Side chains at the interface of a minibinder for beta-phosphoglucomutase

The target, beta-phosphoglucomutase from Clostridium (possibly one domain of it): MKKVEGCIFHLDYILSYSANSMGLKDLKRFLINLRMSDMKLAVISKNNNMLDIIKMLKIEDFFDVILNNNLDDDFKPLLLKASEKLDIPSENCVVFDSEIDGLNEAKLLNMTAIGIGTNIEPNMADKIIPNLSDVNSSILNFN

The starting design, a minibinder of 93 residues: SLMIIPFILFVLIPGTSATEEVEVEAEAEGLTQSDAEDLVIDLNTILVLLKKGAPDDRIKEYVKDIKENPESLRVAKETFEEYQPEALKFFEN

The predicted pose of the binder on its target:
Amino acid sequence: MKKVEGCIFHLDYILSYSANSMGLKDLKRFLINLRMSDMKLAVISKNNNMLDIIKMLKIEDFFDVILNNNLDDDFKPLLLKASEKLDIPSENCVVFDSEIDGLNEAKLLNMTAIGIGTNIEPNMADKIIPNLSDVNSSILNFN
Amino acid sequence: SLMIIPFILFVLIPGTSATEEVEVEAEAEGLTQSDAEDLVIDLNTILVLLKKGAPDDRIKEYVKDIKENPESLRVAKETFEEYQPEALKFFEN
């Protein structure tokens, strides 16, 4: 049985679902629930303004690892870097993403993939949710 | 009947809609729905910070906004007094 210890969020795509005030409150509520369930959290982004955005939304304090861009010759994916900085094996990490490429990368790294949105085919993720409304840490229960 | 439901615990209850319960609590406490929702998030953020051992100054930043609304301040103190008394020290400054 997999024990989920860490959650990795791809910021750029989750923000599109939290652009209104209710979506941001749903995101904050979910992050709080995960922290209270002893999850370690990381956020990754290709966006150069990532840190400013996280601070403006007041979600910086929820993340143990905030990781932006590969800036040198390291060919290692950001997802793998995130799991390493969290000090959690890939098989104990869950990835939240809305893009097929990110979900595929998570699966190739032996991470559990949870797709957020309506354009994700069932085979691309281990679970698919339409948004973060009414979700909590119970979605991390895999039998 | 209008019962005080602890705002802090809404995020931890699986399978419930916190939005509807916040609406009932907001009316009972004299808060707008938006203020009550912000308060629930702020109180739970303080709990997260306490659990991770954040510096006192970081926690006080969140408390500062709560202190600016008298109804929010009263609810926060009542909630912490019942469920997390060690947080009350941040409301005495």

The site was largely helical. On the target, I32, M36 and F62 offered a nonpolar surface, bordered by the basic K25, K28, R29, R35 and K58 and the acidic D38, E60, D61 and D64. The binder laid its first helix across this surface, with I41, N44, T45 and V48 facing the target, while its second helix contributed R58, Y62 and D65.

All structures and all gains or losses in binding described here came from computation, and none was checked by experiment. Each round made one mutation in the current lead, the best design up to that point, and was judged against it. Mutations always refer to the binder.

Round 1 made E37R in the first helix, and predicted binding was weaker. The glutamate had lain against the target's K25 and formed a salt bridge with it. Arginine lost both interactions and only grazed the target's M22. A positive side chain was probably a poor match for this basic end of the site, and the starting design remained the lead.

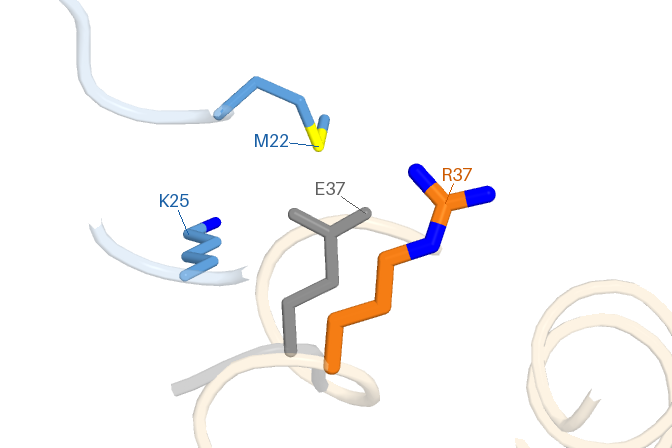
E37R near the target's M22 and K25, with the old side chain in gray, the new one in orange and target residues in blue. Each close-up shows one of several predicted models, with close polar atoms joined by dashes; a bond that most other predictions lack is treated as absent in the text.

In round 2, R58V in the second helix was predicted to be severely damaging. The arginine had formed salt bridges with the target's E60 and D61 and had also rested against D61. Valine has neither the charge nor the reach to do this, which may explain the result. The mutant could not be placed reliably on the target, so its own contacts were unknown.

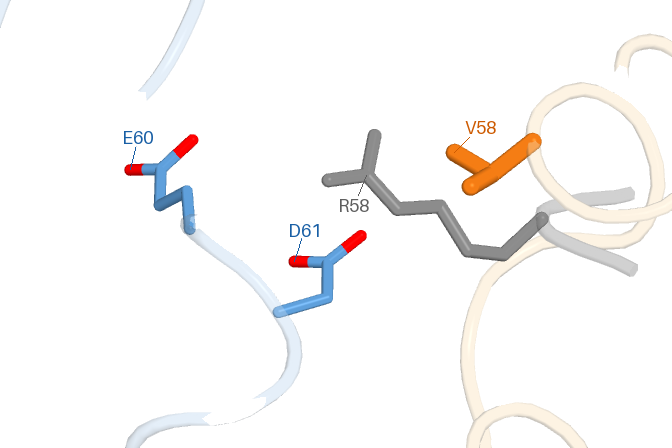
R58V beside the target's E60 and D61.

Round 3 tried V48L, which weakened predicted binding. Valine, in the first helix, had sat against the target's I32, R35 and M36. Leucine kept R35 and reached F62 but left I32 and M36, and the binder's T45 lost its own contact with F62. The larger side chain seemed to disturb the fit of the helix on the nonpolar patch, so valine stayed.

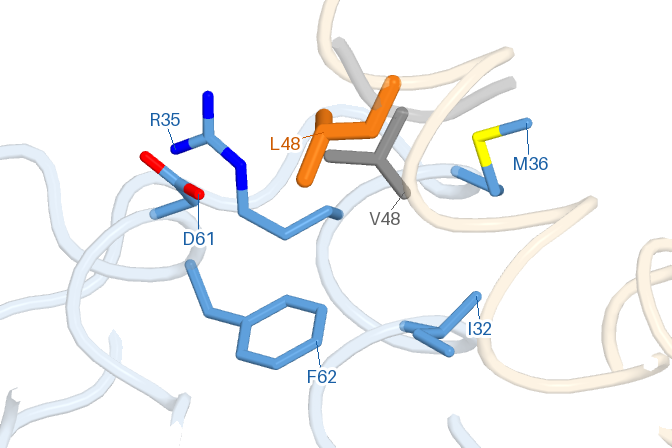
V48L among the target's I32, R35, M36, D61 and F62.

With L49R in round 4, predicted binding fell sharply. This first-helix leucine had packed against the target's D61. An arginine next to an aspartate might look attractive on paper, but the modelling found no dependable arrangement of the complex. No new contacts were therefore available to explain the loss, and the mutation was dropped.

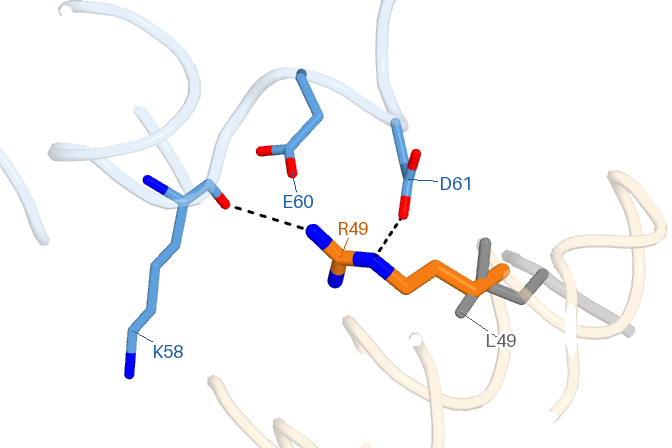
L49R near the target's K58, E60 and D61.

Round 5 introduced K52R further along the same helix, and predicted binding was stronger. The lysine had hydrogen-bonded to the backbone of the target's D61 while lying close to the like charge of the target's R35. Arginine was still near that charge, but it packed against R35 and formed a salt bridge with the target's D64. Its longer reach and broad guanidinium group plausibly outweighed the loss, in this model, of the backbone hydrogen bond and of the contact between the binder's L47 and the target's M36. The K52R design became the current lead.

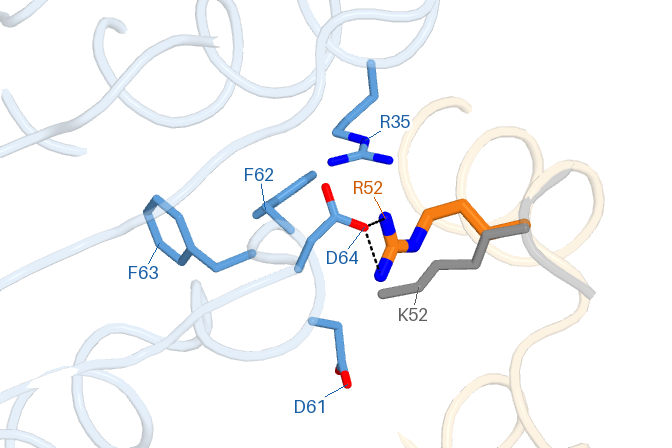
K52R with the target's R35, D61, F62, F63 and D64.

Round 6 reversed that charge with R52E, a mutation predicted to be highly damaging. It removed the arginine that had paired with the target's D64 and leaned on R35, and no trustworthy bound structure emerged. Glutamate might have complemented the target's R35, but it would also have faced D61 and D64. The acidic neighbors appeared to matter more, and arginine was retained.

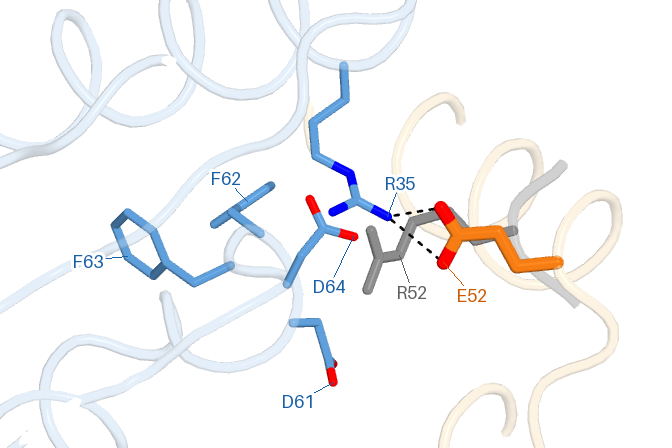
R52E with the target's R35, D61, F62, F63 and D64.

E20K, in round 7, was predicted to be advantageous. Position 20 lay in the binder's second strand, and neither glutamate nor lysine made a lasting contact with the target. The differences appeared elsewhere: the binder's E37 switched its salt bridge from the target's K25 to R29, while the binder's V48 gained contact with the target's F62 and its R58 with D61. Any effect was presumably indirect, and the contacts did not reveal its cause. The current lead now carried E20K+K52R.

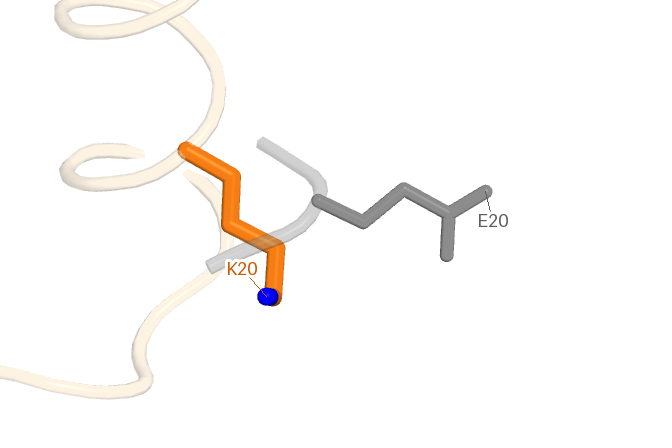
E20K, with the old binder overlaid on the new pose and no target residue near enough to be drawn.

Round 8 made I41L in the first helix and gave weaker predicted binding. Isoleucine had packed against the target's K25, K28 and R29, whose long side chains offer hydrocarbon surface beneath their charged tips. Leucine touched the same residues, so the contacts alone did not account for the decline. The different branching of isoleucine may have fitted that surface more closely, and it was kept.

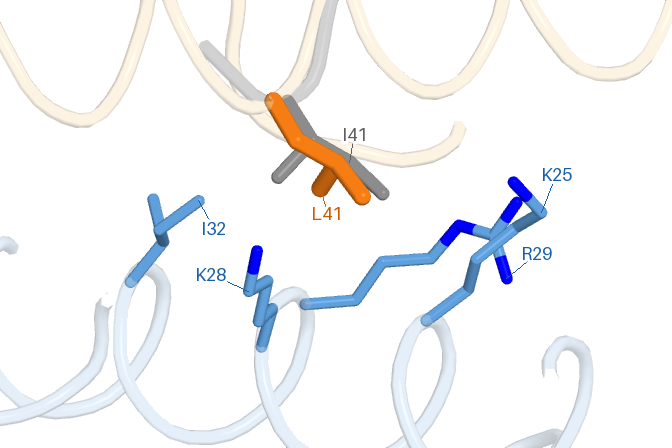
I41L facing the target's K25, K28, R29 and I32.

Predicted binding was much weaker with I41E in round 9. Glutamate packed against the target's K28 and formed a salt bridge with it, but gave up the isoleucine's contacts with K25 and R29. The binder also lost a backbone hydrogen bond from S34 to the target's K25 and the bridge from E37 to the target's R29. Although its neighbors were basic, position 41 seemed to need nonpolar shape more than an opposite charge.

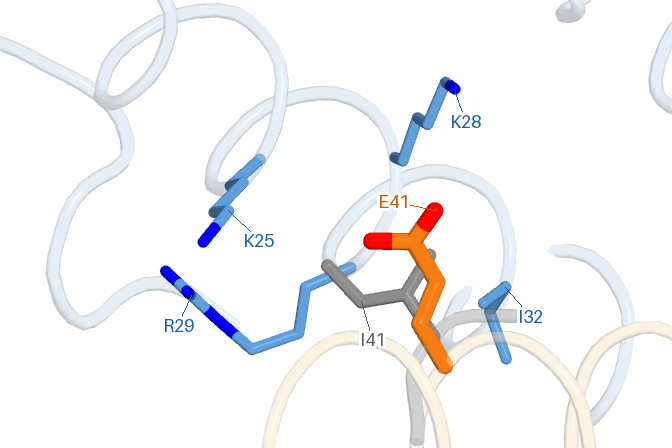
I41E facing the target's K25, K28, R29 and I32.

In round 10, E23Y in the second strand was predicted to be tolerated, with binding about the same. The glutamate had only brushed the target's R29, and tyrosine found no stable partner. Elsewhere, the binder's L12 met the target's M36 and its E37 regained a bridge to K25, while its R58 stopped packing against D61. These shifts brought no clear net benefit, and the lead was unchanged.

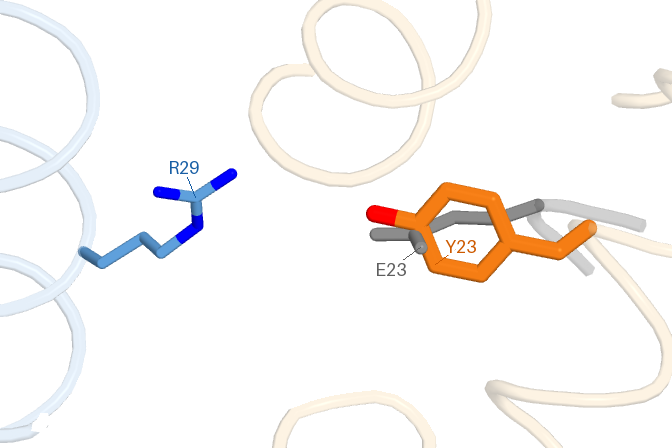
E23Y near the target's R29.

Round 11 tested V48L on the E20K+K52R lead, and predicted binding dropped steeply. In this background, valine touched the target's I32, R35, M36 and F62. Leucine kept all but I32, the residue it had also lost in round 3. The repeated loss suggested that the compact valine was needed to seat the helix against I32, though the contacts did not show why the penalty was greater here.

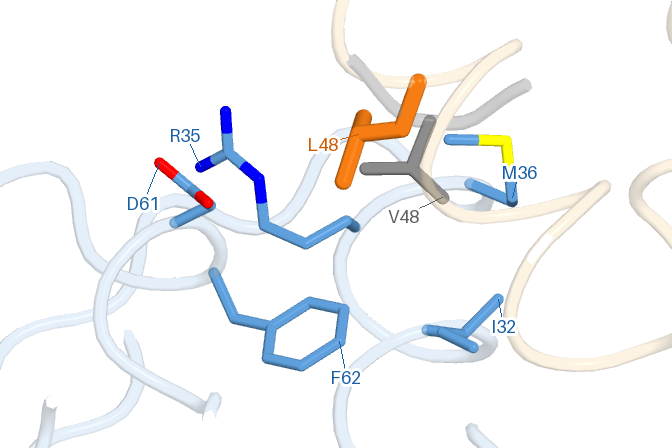
V48L in the E20K+K52R background, among the target's I32, R35, M36, D61 and F62.

V48W followed in round 12 and was predicted to be very damaging. Tryptophan retained the target's I32, R35 and M36 but lost F62. The binder's R52 also came away from the target's R35 and D64, and its R58 no longer packed against D61. Keeping I32 was evidently not enough. With both leucine and tryptophan, the likely problem was too much bulk for a closely fitted position, and valine again stayed.

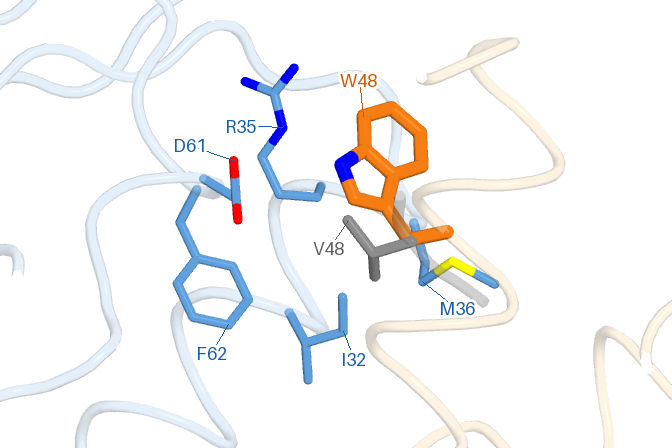
V48W among the target's I32, R35, M36, D61 and F62.

Round 13 made I41K, and predicted binding was far weaker. The position of the binder on the target became too uncertain for contacts to be assigned. Lysine would have put a positive charge where isoleucine had nestled against the target's K25, K28 and R29, so repulsion probably added to the loss of nonpolar fit. The lead kept I41.

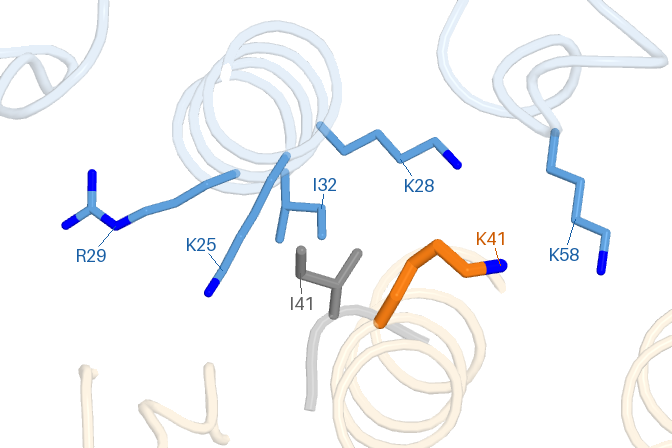
I41K near the target's K25, K28, R29, I32 and K58.

D65E in round 14 left predicted binding essentially unchanged. At this second-helix position, aspartate and glutamate both formed a salt bridge with the target's K58. A flexible lysine can often accommodate an extra methylene in its partner, which may be why the length mattered little. The mutation was not carried forward.

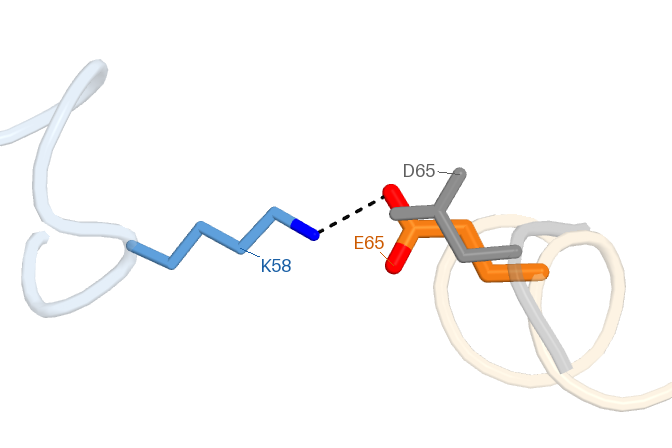
D65E opposite the target's K58.

For N44Y in round 15, predicted binding was weaker. Asparagine in the first helix had packed against the target's I32, and tyrosine did too, but the binder's V48 lost its contact with that residue. A regained bridge between the binder's E37 and the target's K25 did not compensate. The ring may have crowded its neighbor a helical turn away, and asparagine was retained.

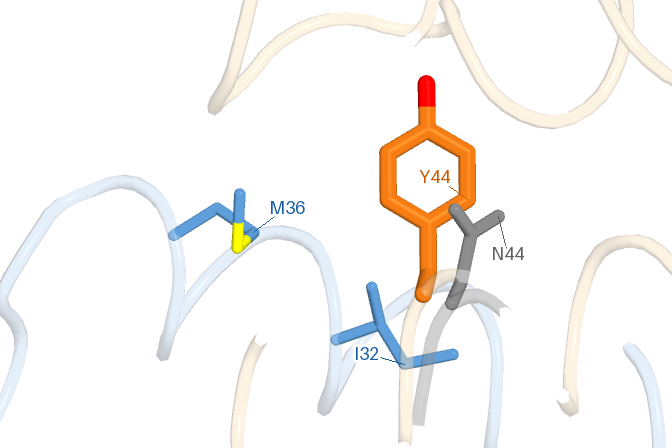
N44Y beside the target's I32 and M36.

Round 16 tried E37A, which was predicted to be damaging. Alanine touched the target's K25 but could not replace the glutamate's salt bridge with R29. The binder's S34 lost its backbone hydrogen bond to the target's K25, while its V11 gained contact with M36. Together with E37R, this suggested that position 37 benefited from a negative charge, so the lead stood.

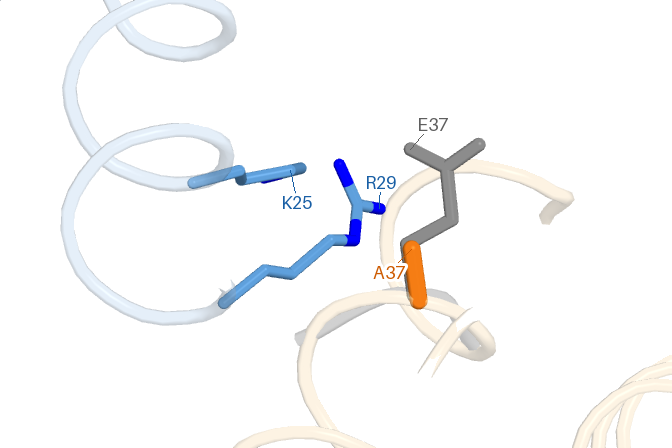
E37A near the target's K25 and R29.

In round 17, E37D made predicted binding stronger. Aspartate preserved the salt bridge with the target's R29 and also packed against K25, combining what glutamate and alanine had each done in this background. The binder's F10 gained contact with the target's I32, and its K51 with M36, although the S34 backbone hydrogen bond and the bridge from the binder's R58 to the target's E60 were lost. The shorter acid may have let the binder settle more snugly. The current lead became E20K+E37D+K52R.

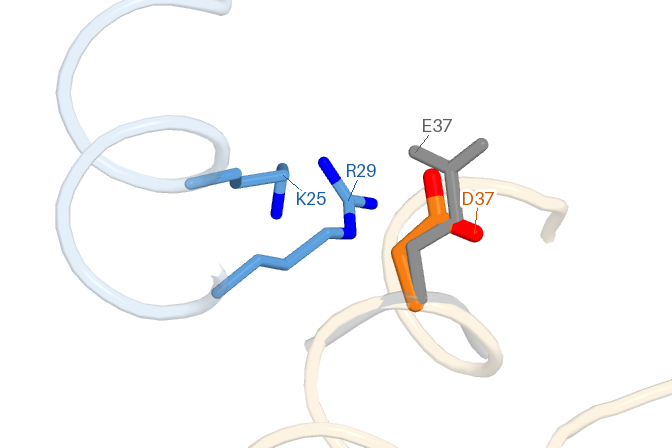
E37D near the target's K25 and R29.

Round 18 made D38Y in the binder's first helix, and predicted binding was greatly weakened. The aspartate had formed a salt bridge with the target's K25. Tyrosine packed against K25 and hydrogen-bonded to the target's S21, including its backbone, and the binder's D37 picked up a bridge to K25. However, the binder's F10 lost contact with the target's I32 and M36. The new interactions apparently could not repay the loss of the acid and of that nonpolar packing, and the mutation was discarded.

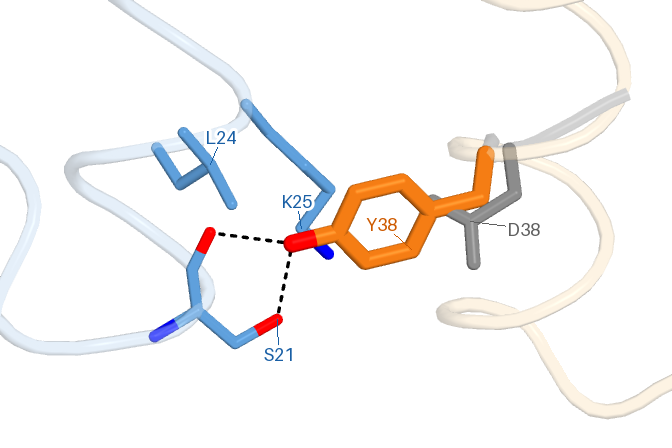
D38Y near the target's S21, L24 and K25.

The best design overall was E20K+E37D+K52R. Its predicted binding was far stronger than that of the starting design, and its interface was modelled with confidence.

Its sequence: SLMIIPFILFVLIPGTSATKEVEVEAEAEGLTQSDADDLVIDLNTILVLLKRGAPDDRIKEYVKDIKENPESLRVAKETFEEYQPEALKFFEN

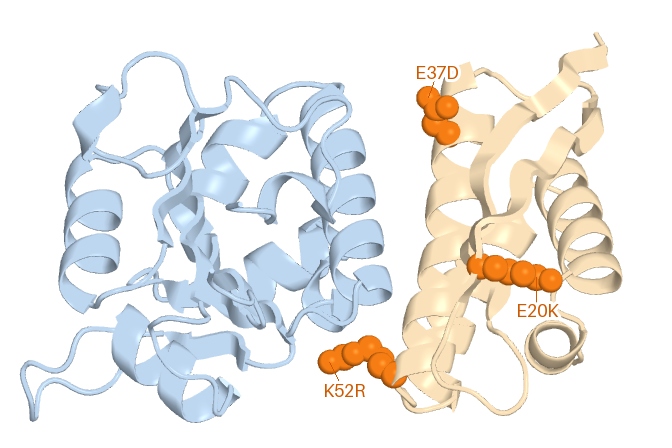
The whole final complex, with the target in pale blue, the binder in pale orange and the side chains that differ from the start as orange spheres.

For this target, the predictions favored a closely fitted nonpolar center with complementary charges on either side. In the center, the binder's V48 covered the target's I32, R35, M36 and F62, supported by F10, N44 and T45. Position 48 did best with a small branched side chain, and position 44 with asparagine over tyrosine. Against the target's K25, K28 and R29, the preference was for isoleucine at binder position 41, with short acids at 37 and 38 to meet the charged tips of R29 and K25.

Toward the target's D61 and D64, the predictions favored arginines at binder positions 58 and 52 and leucine at 49. Either acid served at position 65 opposite the target's K58, and lysine was preferred to glutamate at position 20 for reasons the contacts left unclear. The changes to avoid were added bulk at 44 and 48, charge at 41, arginine at 49, and loss of the acids at 37 and 38 or of the positive charges at 52 and 58. A new salt bridge or hydrogen bond was not enough to improve predicted binding when it came at the expense of the packing around it.